Mutational analysis of an antibody Fv designed against an HTH crp-type domain-containing protein

The target was an HTH crp-type domain-containing protein from Streptomycetaceae, or possibly one domain of it.

Target sequence: MMLYSSTALWSILPDLDLPPATMRVLARLQSVQQPGGLIVESQVDMAGALGLSQVTVSRSMRTLRERNLVIGPRGAKRLHPLIAGYASSEDYERAAIEAVRRDDIPDITVPLYVQPPPRVGHAPPLSAVS

Starting Fv, with the heavy (H:) and light (L:) chains each numbered sequentially: VH: EVQLVESGGGLVQPGGSLRLSCAASEFPISKYNISWVRQAPGKGLEWVSVINRRGNIYYADSVKGRFTISRDNSKNTLYLQMNSLRAEDTGVYYCARLTSTERNYWGQGTLVTVSS VL: DIQMTQSPSSLSASVGDRVTITCQASQDIFNFLNWYQQKPGKAPKLLIFDASKLATGVPSRFSASGSGTDFTFTISSLQPEDIATYYCHQAMIETSTFGQGTRLEIK

The predicted pose of the binder on its target:
């Protein structure tokens, strides 16, 4: 199934400062996600697919959660709405608005992020929203 | 339990000033979008102002230049400074956490009466 | 600004009736639409969020549907405690707006 996504992840990736194994885990999540960023693959299967130890995958997932690149409860993990793939461009547009507007969707943490000068009358972008 | 408690309402003459407070409990006010909404007697709800969790501030056109929203995170309190008050500003003022989820919360309101 | 037009402005119905209230947005707001109930002297209470989702503890006789610009709120079997004013509210942009309200009375 073809998924629609923005270039938002690529725009922030240089500034995320992720360890190499964590970048590989993030790439795996992007490749196996269900529409809306839903993650159903187990860490055991992910470790096997990447040739990584389960400890390394677990540590990588913790980093992704700390940055809010992966959110949601343990049984319903998902990629952050800004970097997830969707079944349609309309679903993406709705999810992008939701991530900006809802206060129960956390901002992605971008350690090397340099915030642009504020634009009066606009909601600020979530970390690295382009 | 989450609570929002407004205070500072009262009677004021046209052209006067009043400062409303909204004390929040059970959540840090700095992490959420918090709005002021007012209701004139017998009328509908009118959104007035918001300070969002990122610190950006927006006002209804009817109050721009006269009202100032602010917050004090150390006191977990939202404020609305109302200057140059007019009769049409009369109403009950609510502070509210207006998300698009089940976590919308309202205070009980404080009455502002602008009258000669 | 996004204007919300709510119909009807007032409504009188009998206990047990099906009640329908509509709300129209001046532009596409996707599903960023809430429904509130307000009883006299009380703060508004959230009934429906995201256009169709029932808030916790809200009776199942309340329902809503719609997306884009046209939204519908329904009480399947009106009860005496449902006397209130009902408001739609768009939450898509920072300068949020409410419909004019629908005052519901029982015959």
């Amino acid at each position: 199934m073809m998924l629609y996504s923005s270039t938002a992840l690529w725009s922030i990736l240089p500034d995320l400062d992720l360890p190499p194994a964590t970048m590989r885990v993030l790439a795996r999540l992007q490749s196996v996600q269900q529409p809306g960023g839903l993650i159903v693959e187990s860490q055991v299967d992910m470790a096997g697919a990447l040739g990584l130890s389960q400890v390394t995958v677990s540590r990588s997932m913790r980093t992704l959660r700390e940055r809010n690149l992966v959110i949601g409860p343990r049984g319903a993990k998902r990629l952050h709405p800004l970097i997830a793939g969707y079944a349609s461009s309309e679903d993406y547009e709705r999810a992008a608005i939701e991530a900006v507007r809802r206060d129960d969707i956390p901002d992605i943490t971008v350690p090397l992020y340099v915030q642009p000068p504020p634009r009066v009358g606009h909601a600020p972008p979530l970390s690295a929203v382009s | 339990e989450v609570q929002l408690v407004e205070s500072g309402g009262g009677l004021v003459q046209p052209g006067g000033s009043l400062r409303l407070s909204c004390a929040a409990s059970e959540f840090p006010i700095s992490k959420y979008n918090i709005s002021w909404v007012r209701q004139a007697p017998g009328k509908g709800l009118e959104w007035v102002s918001v300070i969002n969790r990122r610190g950006n501030i927006y006002y209804a056109d009817s109050v721009k230049g006269r009202f100032t929203i602010s917050r004090d995170n150390s006191k977990n309190t939202l404020y609305l400074q109302m200057n140059s008050l007019r009769a049409e500003d009369t109403g009950v003022y609510y502070c509210a956490r207006l998300t698009s989820t089940e976590r919308n919360y309202w205070g009980q309101g404080t009455l502002v009466t602008v009258s000669s | 600004d996004i204007q919300m037009t709510q119909s009807p402005s007032s409504l009188s119905a009998s206990v047990g009736d099906r009640v329908t209230i509509t709300c129209q947005a001046s532009q596409d707001i996707f599903n960023f639409l809430n429904w509130y109930q307000q009883k006299p002297g009380k703060a508004p209470k959230l009934l429906i969020f995201d256009a169709s989702k029932l808030a916790t503890g809200v009776p199942s006789r309340f329902s809503a549907s719609g997306s884009g610009t046209d939204f519908t709120f329904t009480i399947s079997s009106l009860q005496p405690e449902d006397i209130a004013t009902y408001y739609c509210h768009q939450a898509m942009i920072e300068t949020s707006t409410f419909g004019q309200g629908t005052r519901l009375e029982i015959k």

All structures and effects described here were predicted by computation, and none was checked by experiment.

1. The mutant carrying L:N31D and L:I93E outperformed the starting design in silico. In CDR-L1, L:Asn31 had only grazed target Arg94, whereas the aspartate, similar in size but negatively charged, formed a salt bridge with it. In CDR-L3, L:Glu93 turned a marginal contact with target Arg101 into a hydrogen bond, made through its own backbone. L:Asp50 also gained a salt bridge to target Arg94, while H:Arg54 lost its packing against target Pro124. Added negative charge plausibly suited the two arginines of this target helix, although neither mutation was tested alone. Both were carried forward in the running best.

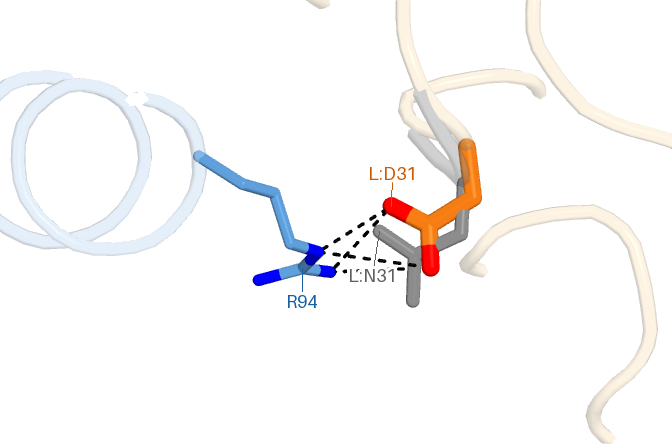
L:N31D beside target Arg94, with the old side chain in gray, the new one in orange and the target in blue. These views use one predicted model apiece and draw its polar contacts as dashes; the discussion ignores those that don't recur across predictions.

2. Combining H:T101G, L:F30Y and L:E94D was predicted to diminish binding, and the running best was retained. In CDR-H3, glycine preserved only a faint contact with target Arg102. In CDR-L1, L:Tyr30 gained a hydrogen bond to target Glu93 but no longer packed against target Arg94. The shorter L:Asp94 in CDR-L3 kept the salt bridge to target Arg101 without the packing that glutamate had supplied. Although H:Arg53 gained a hydrogen bond, it and H:Asn33 lost contacts with target Asp103, and L:Glu93 lost its backbone bond. These losses may have outweighed the gains, but they could not be assigned to one mutation.

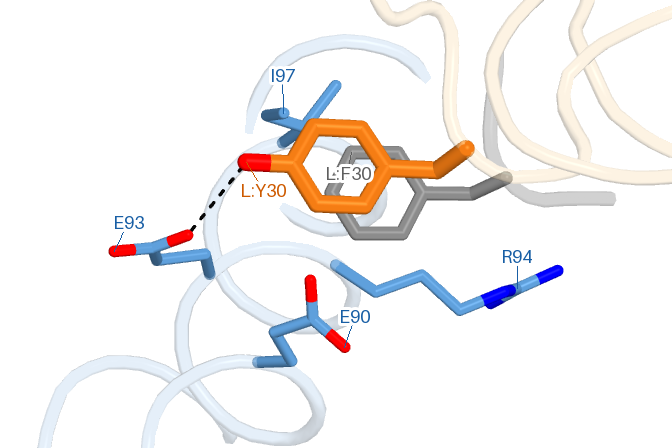
L:F30Y with target Glu90, Glu93, Arg94 and Ile97.

3. With H:Y32N and L:D31H, the Fv was far inferior to the running best by the score, and both were discarded. H:Tyr32 in CDR-H1 had rested against target Asp103, and L:Asp31 had paired with target Arg94. The mutant could not be placed reliably on the target, so its contacts were unknown. Removing an aromatic ring and a complementary charge together may have undermined two separate parts of the interface.

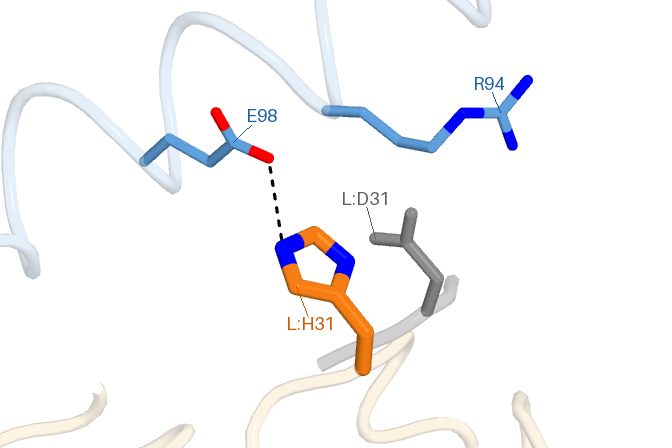
L:D31H near target Arg94 and Glu98.

4. The H:S100L, L:D31T and L:D50T mutant underperformed the running best in silico and was not kept. Leucine gave H:100, a CDR-H3 position previously without a stable contact, packing against target Arg101 and Arg102. Neither threonine engaged the target consistently, however, so the salt bridges from L:Asp31 to target Arg94 and from L:Asp50, in CDR-L2, to target Arg94 and Arg102 disappeared. H:Asn33 also lost its hydrogen bonds to target Arg101 and Asp103. The new hydrophobic contact apparently did not compensate for these polar losses.

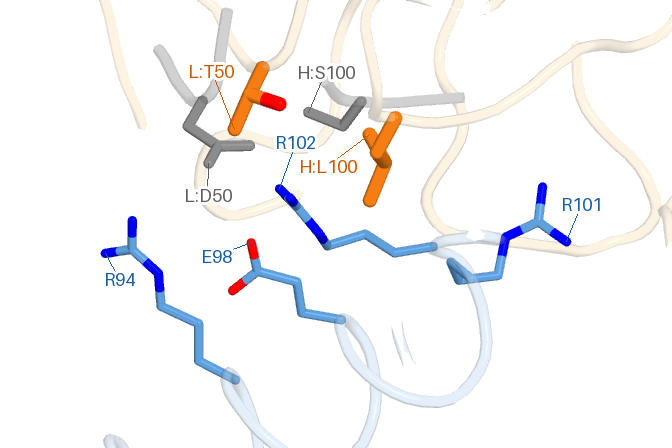
H:S100L and L:D50T with target Arg94, Glu98, Arg101 and Arg102.

5. Together, H:S100R, L:F32Q and L:A91Y were predicted to diminish binding sharply, leaving the running best unchanged. L:Phe32 in CDR-L1 had lain across target Arg94, Ile97 and Glu98, and the backbone of L:Ala91 in CDR-L3 had hydrogen-bonded to target Arg101. No dependable model of the mutant complex emerged. Possible causes included loss of the aromatic surface, crowding by tyrosine, and repulsion between H:Arg100 and the nearby target arginines.

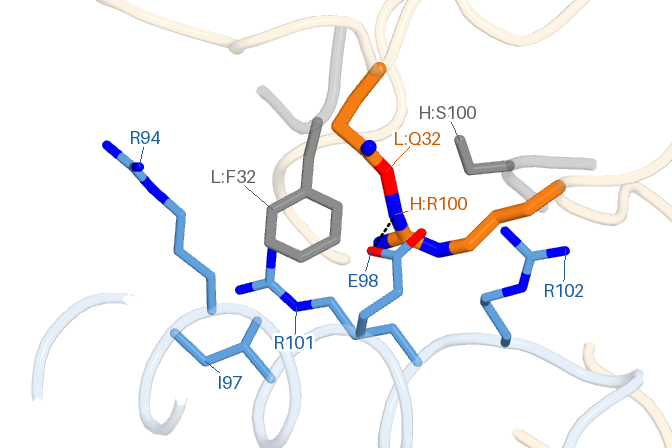
H:S100R and L:F32Q with target Arg94, Ile97, Glu98, Arg101 and Arg102.

6. The pair H:R97Y and L:D50E left the design about level with the running best by the score, and neither was adopted. In CDR-H3, tyrosine packed against and hydrogen-bonded to target Asp103, which H:Arg97 had scarcely reached. L:Glu50 kept the salt bridge to target Arg94, lost the one to target Arg102, and remained close to the like charge of target Glu98. The backbone bond from L:Glu93 to target Arg101 also disappeared. Gains and losses may have roughly cancelled.

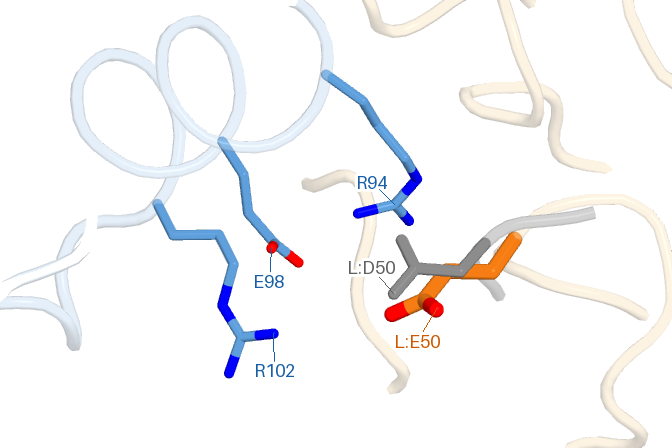
L:D50E with target Arg94, Glu98 and Arg102.

7. A mutant bearing H:R54G, H:Y58F and H:R97K was inferior by the score, so the running best stood. In CDR-H2, H:Arg54 had bonded to the backbone of target Ala99 and Val100, packed against that valine and formed a salt bridge with target Asp107. Glycine offered only a backbone hydrogen bond to target Gln115. In the same loop, H:Phe58 exchanged a hydrogen bond to target Gly121 for packing against target Gly121 and His122. H:Lys97 gained a salt bridge to target Asp103, and H:Arg53 and H:Asn56 added contacts. Loss of the H:Arg54 network was a plausible explanation, though not an isolated one.

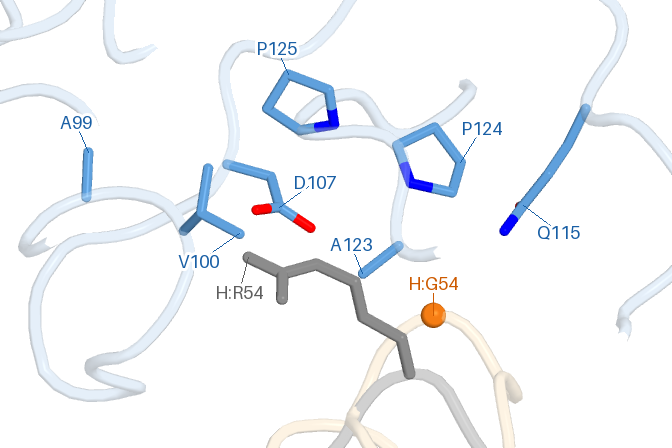
H:R54G with target Ala99, Val100, Asp107, Gln115 and Ala123 to Pro125.

8. Introducing L:F30H and L:E94F produced a mutant that underperformed the running best in silico and was set aside. L:Phe30 had packed against target Glu93, Arg94 and Ile97, but the smaller, more polar histidine merely brushed this helix. L:Phe94 lay against target Val100 and Arg101 yet could not reproduce the glutamate's salt bridge, and L:Ala91 lost its backbone bond to the same arginine. The result suggested that nonpolar contact was a poor substitute for charge pairing there, although looser packing at L:30 could also have been responsible.

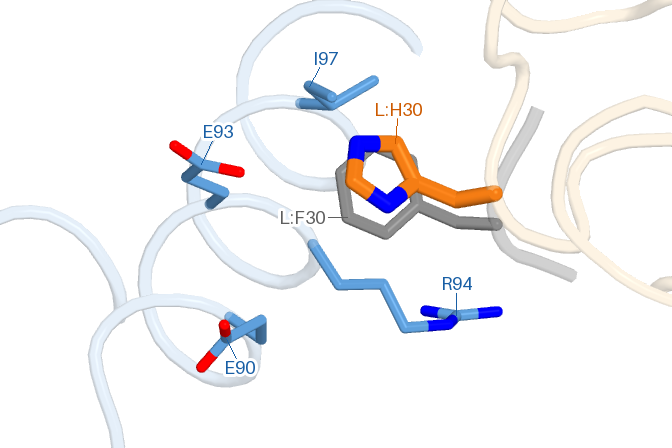
L:F30H with target Glu90, Glu93, Arg94 and Ile97.

9. The H:R53K and L:F30E mutant was markedly inferior by the score and did not replace the running best. H:Arg53 in CDR-H2 had hydrogen-bonded to the backbone of target Arg102 and Ile105, packed against target Asp103 and paired with target Asp107. The mutant's binding mode was too uncertain to interpret. Lysine retained the charge but lacked the branched guanidinium group that can bridge several acceptors, while L:Glu30 would have put an acid in place of a ring near target Glu93. Either could have contributed.

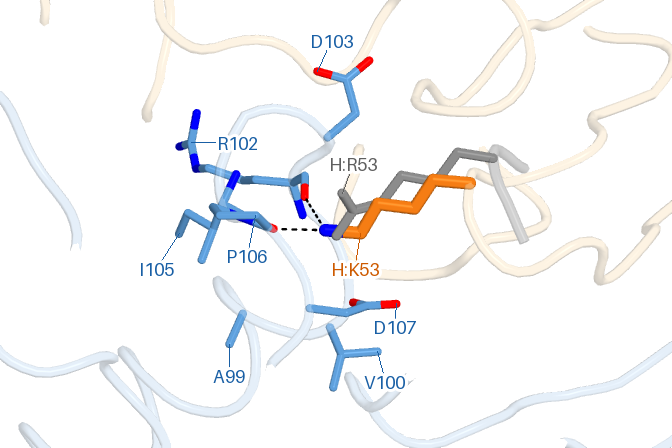
H:R53K with target residues including Arg102, Asp103, Ile105 and Asp107.

10. The combination of H:K31D, H:T99S and L:F30Y was predicted to boost binding and became the running best. H:Asp31 in CDR-H1 and H:Ser99 in CDR-H3 made only glancing contacts, like their predecessors. L:Tyr30 packed against target Glu90, Arg94 and Ile97 and hydrogen-bonded to target Glu93, while H:Arg53 lost its bond to the backbone of target Arg102. Tyrosine seemed to suit this helix by adding a hydroxyl to an aromatic ring. It had also appeared in the inferior mutant 2, however, without the packing against target Arg94, so the accompanying mutations evidently mattered. The contacts did not explain any contribution from the heavy-chain pair.

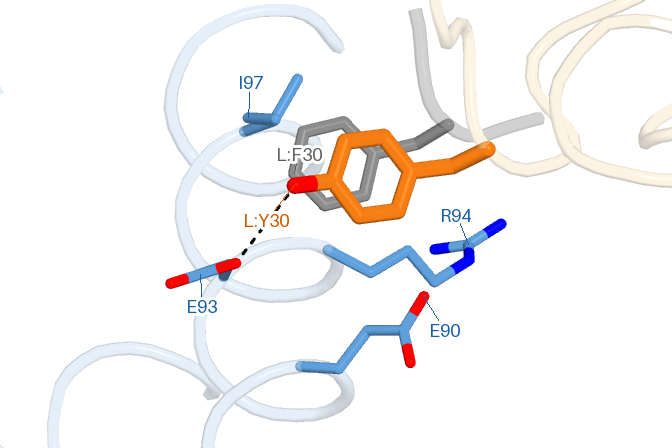
L:F30Y alongside target Glu90, Glu93, Arg94 and Ile97.

11. With H:R53Y and H:N56H, both in CDR-H2, the Fv greatly underperformed the running best in silico, and neither mutation was retained. H:Arg53 had engaged target Asp103, Ile105 and Asp107, whereas H:Asn56 had only skimmed the target loop around Gly121. No trustworthy arrangement of the complex was obtained. Tyrosine could not have kept the salt bridge to target Asp107, and the parallel with mutant 9 pointed to a need for arginine at H:53, although each mutant carried a second mutation.

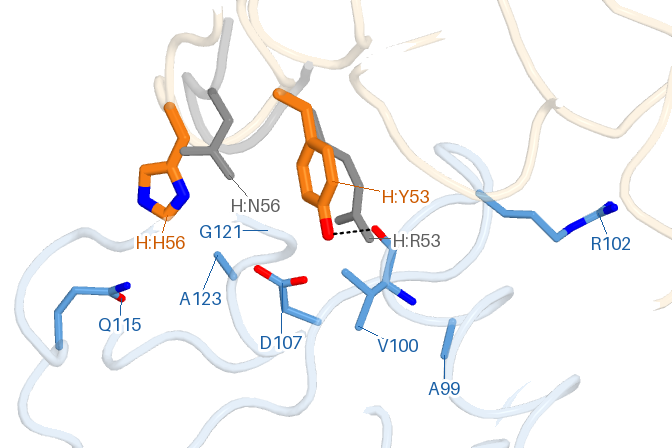
H:R53Y and H:N56H with target residues including Arg102, Asp107, Gly121 and Ala123.

12. H:N33K together with L:D31W was predicted to diminish binding severely, and the running best was unchanged. H:Asn33 in CDR-H1 had hydrogen-bonded to the backbone of target Arg101 and, through its own backbone, to target Asp103. L:Asp31 had both packed against and formed a salt bridge with target Arg94. The mutant's position on the target remained unresolved. A long cationic lysine may have fitted poorly beside the target backbone, and tryptophan replaced a complementary charge with bulk.

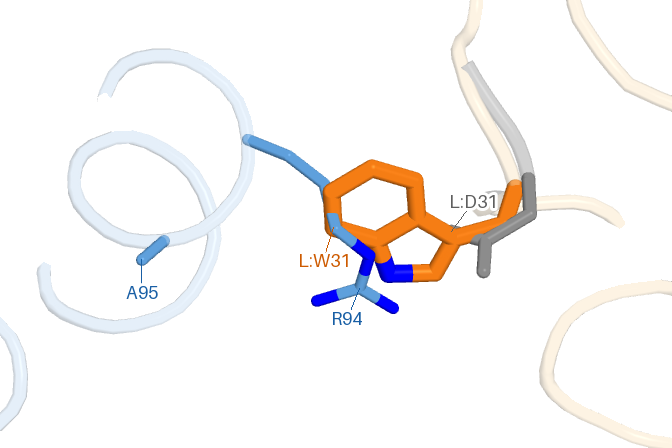
L:D31W, superimposed on the earlier design's pose, with target Arg94 and Ala95.

13. The light-chain pair L:F32G and L:A91P proved far inferior to the running best by the score and was dropped. New contacts could not be assigned with confidence. Glycine removed the ring that had covered target Arg94, Ile97 and Glu98, and proline may have distorted the CDR-L3 backbone that bonded to target Arg101. As in mutant 5, these positions changed together, so their individual importance was not established.

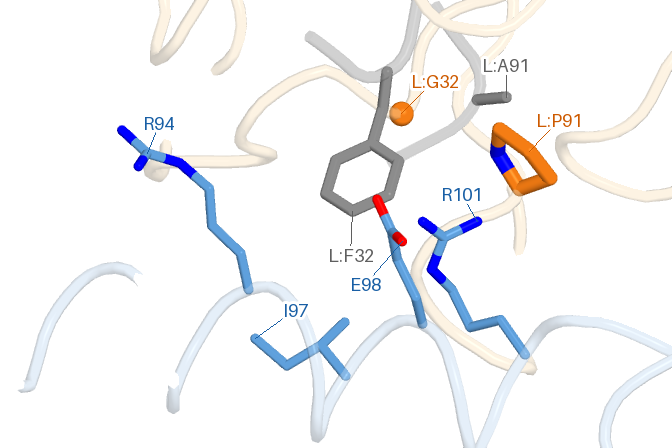
L:F32G and L:A91P with target Arg94, Ile97, Glu98 and Arg101.

14. The mutant with H:Y32R and L:A91S outperformed the running best in silico, and both mutations were kept. H:Arg32 preserved the tyrosine's packing against target Asp103 and added a hydrogen bond to that residue's backbone. Its positive charge may also have suited this acidic stretch of loop. L:Ser91 maintained the backbone bond to target Arg101, consistent with room for a small side chain. The visible gain lay at H:32, but the two effects were not separated.

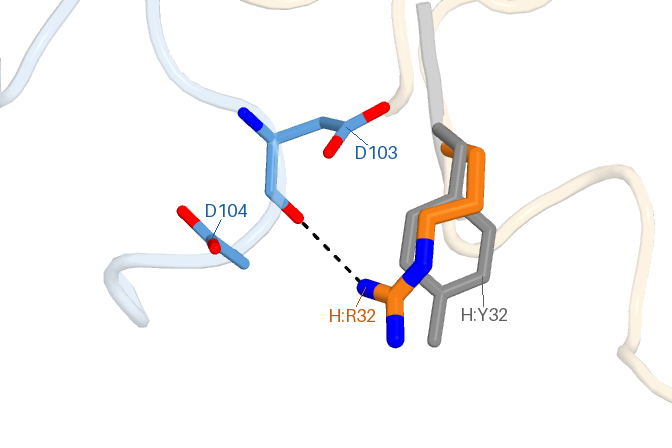
H:Y32R with target Asp103 and Asp104.

Mutant 14 was the best design overall, far superior to the starting Fv by the score and with a confidently predicted interface. It carried H:K31D, H:Y32R, H:T99S, L:F30Y, L:N31D, L:A91S and L:I93E.

Final Fv: VH: EVQLVESGGGLVQPGGSLRLSCAASEFPISDRNISWVRQAPGKGLEWVSVINRRGNIYYADSVKGRFTISRDNSKNTLYLQMNSLRAEDTGVYYCARLSSTERNYWGQGTLVTVSS VL: DIQMTQSPSSLSASVGDRVTITCQASQDIYDFLNWYQQKPGKAPKLLIFDASKLATGVPSRFSASGSGTDFTFTISSLQPEDIATYYCHQSMEETSTFGQGTRLEIK

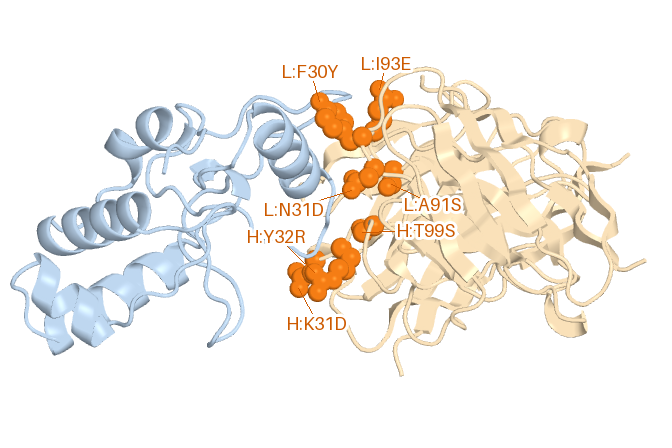
The whole final complex, with the target in pale blue, the Fv in pale orange and side chains that differ from the start as orange spheres.

Against the target helix from Glu90 to Arg101, the predictions favored aromatic packing combined with acidic partners for the arginines. L:Tyr30 and L:Phe32 covered the surface around target Ile97, L:Asp31 and L:Asp50 paired with target Arg94, and L:Glu94 supplied both charge and packing at target Arg101. That arginine also bonded to the backbone of L:91 to L:93, with alanine or serine preferred at L:91. Against the target loop from Asp103 to Asp107, they favored basic residues and hydrogen-bond donors: H:Arg32, H:Asn33 and H:Arg97 at target Asp103, and H:Arg53 and H:Arg54 at target Asp107 and the nearby backbone. H:Tyr58 extended the interface to target Gly121 and His122.

The predictions disfavored mutants that replaced the CDR-H2 arginines or H:Asn33, removed the light-chain acids, gave up phenylalanine or tyrosine at L:30 or L:32, or put bulk or proline at L:91. Because every mutant combined mutations, these preferences remained inferences from combinations.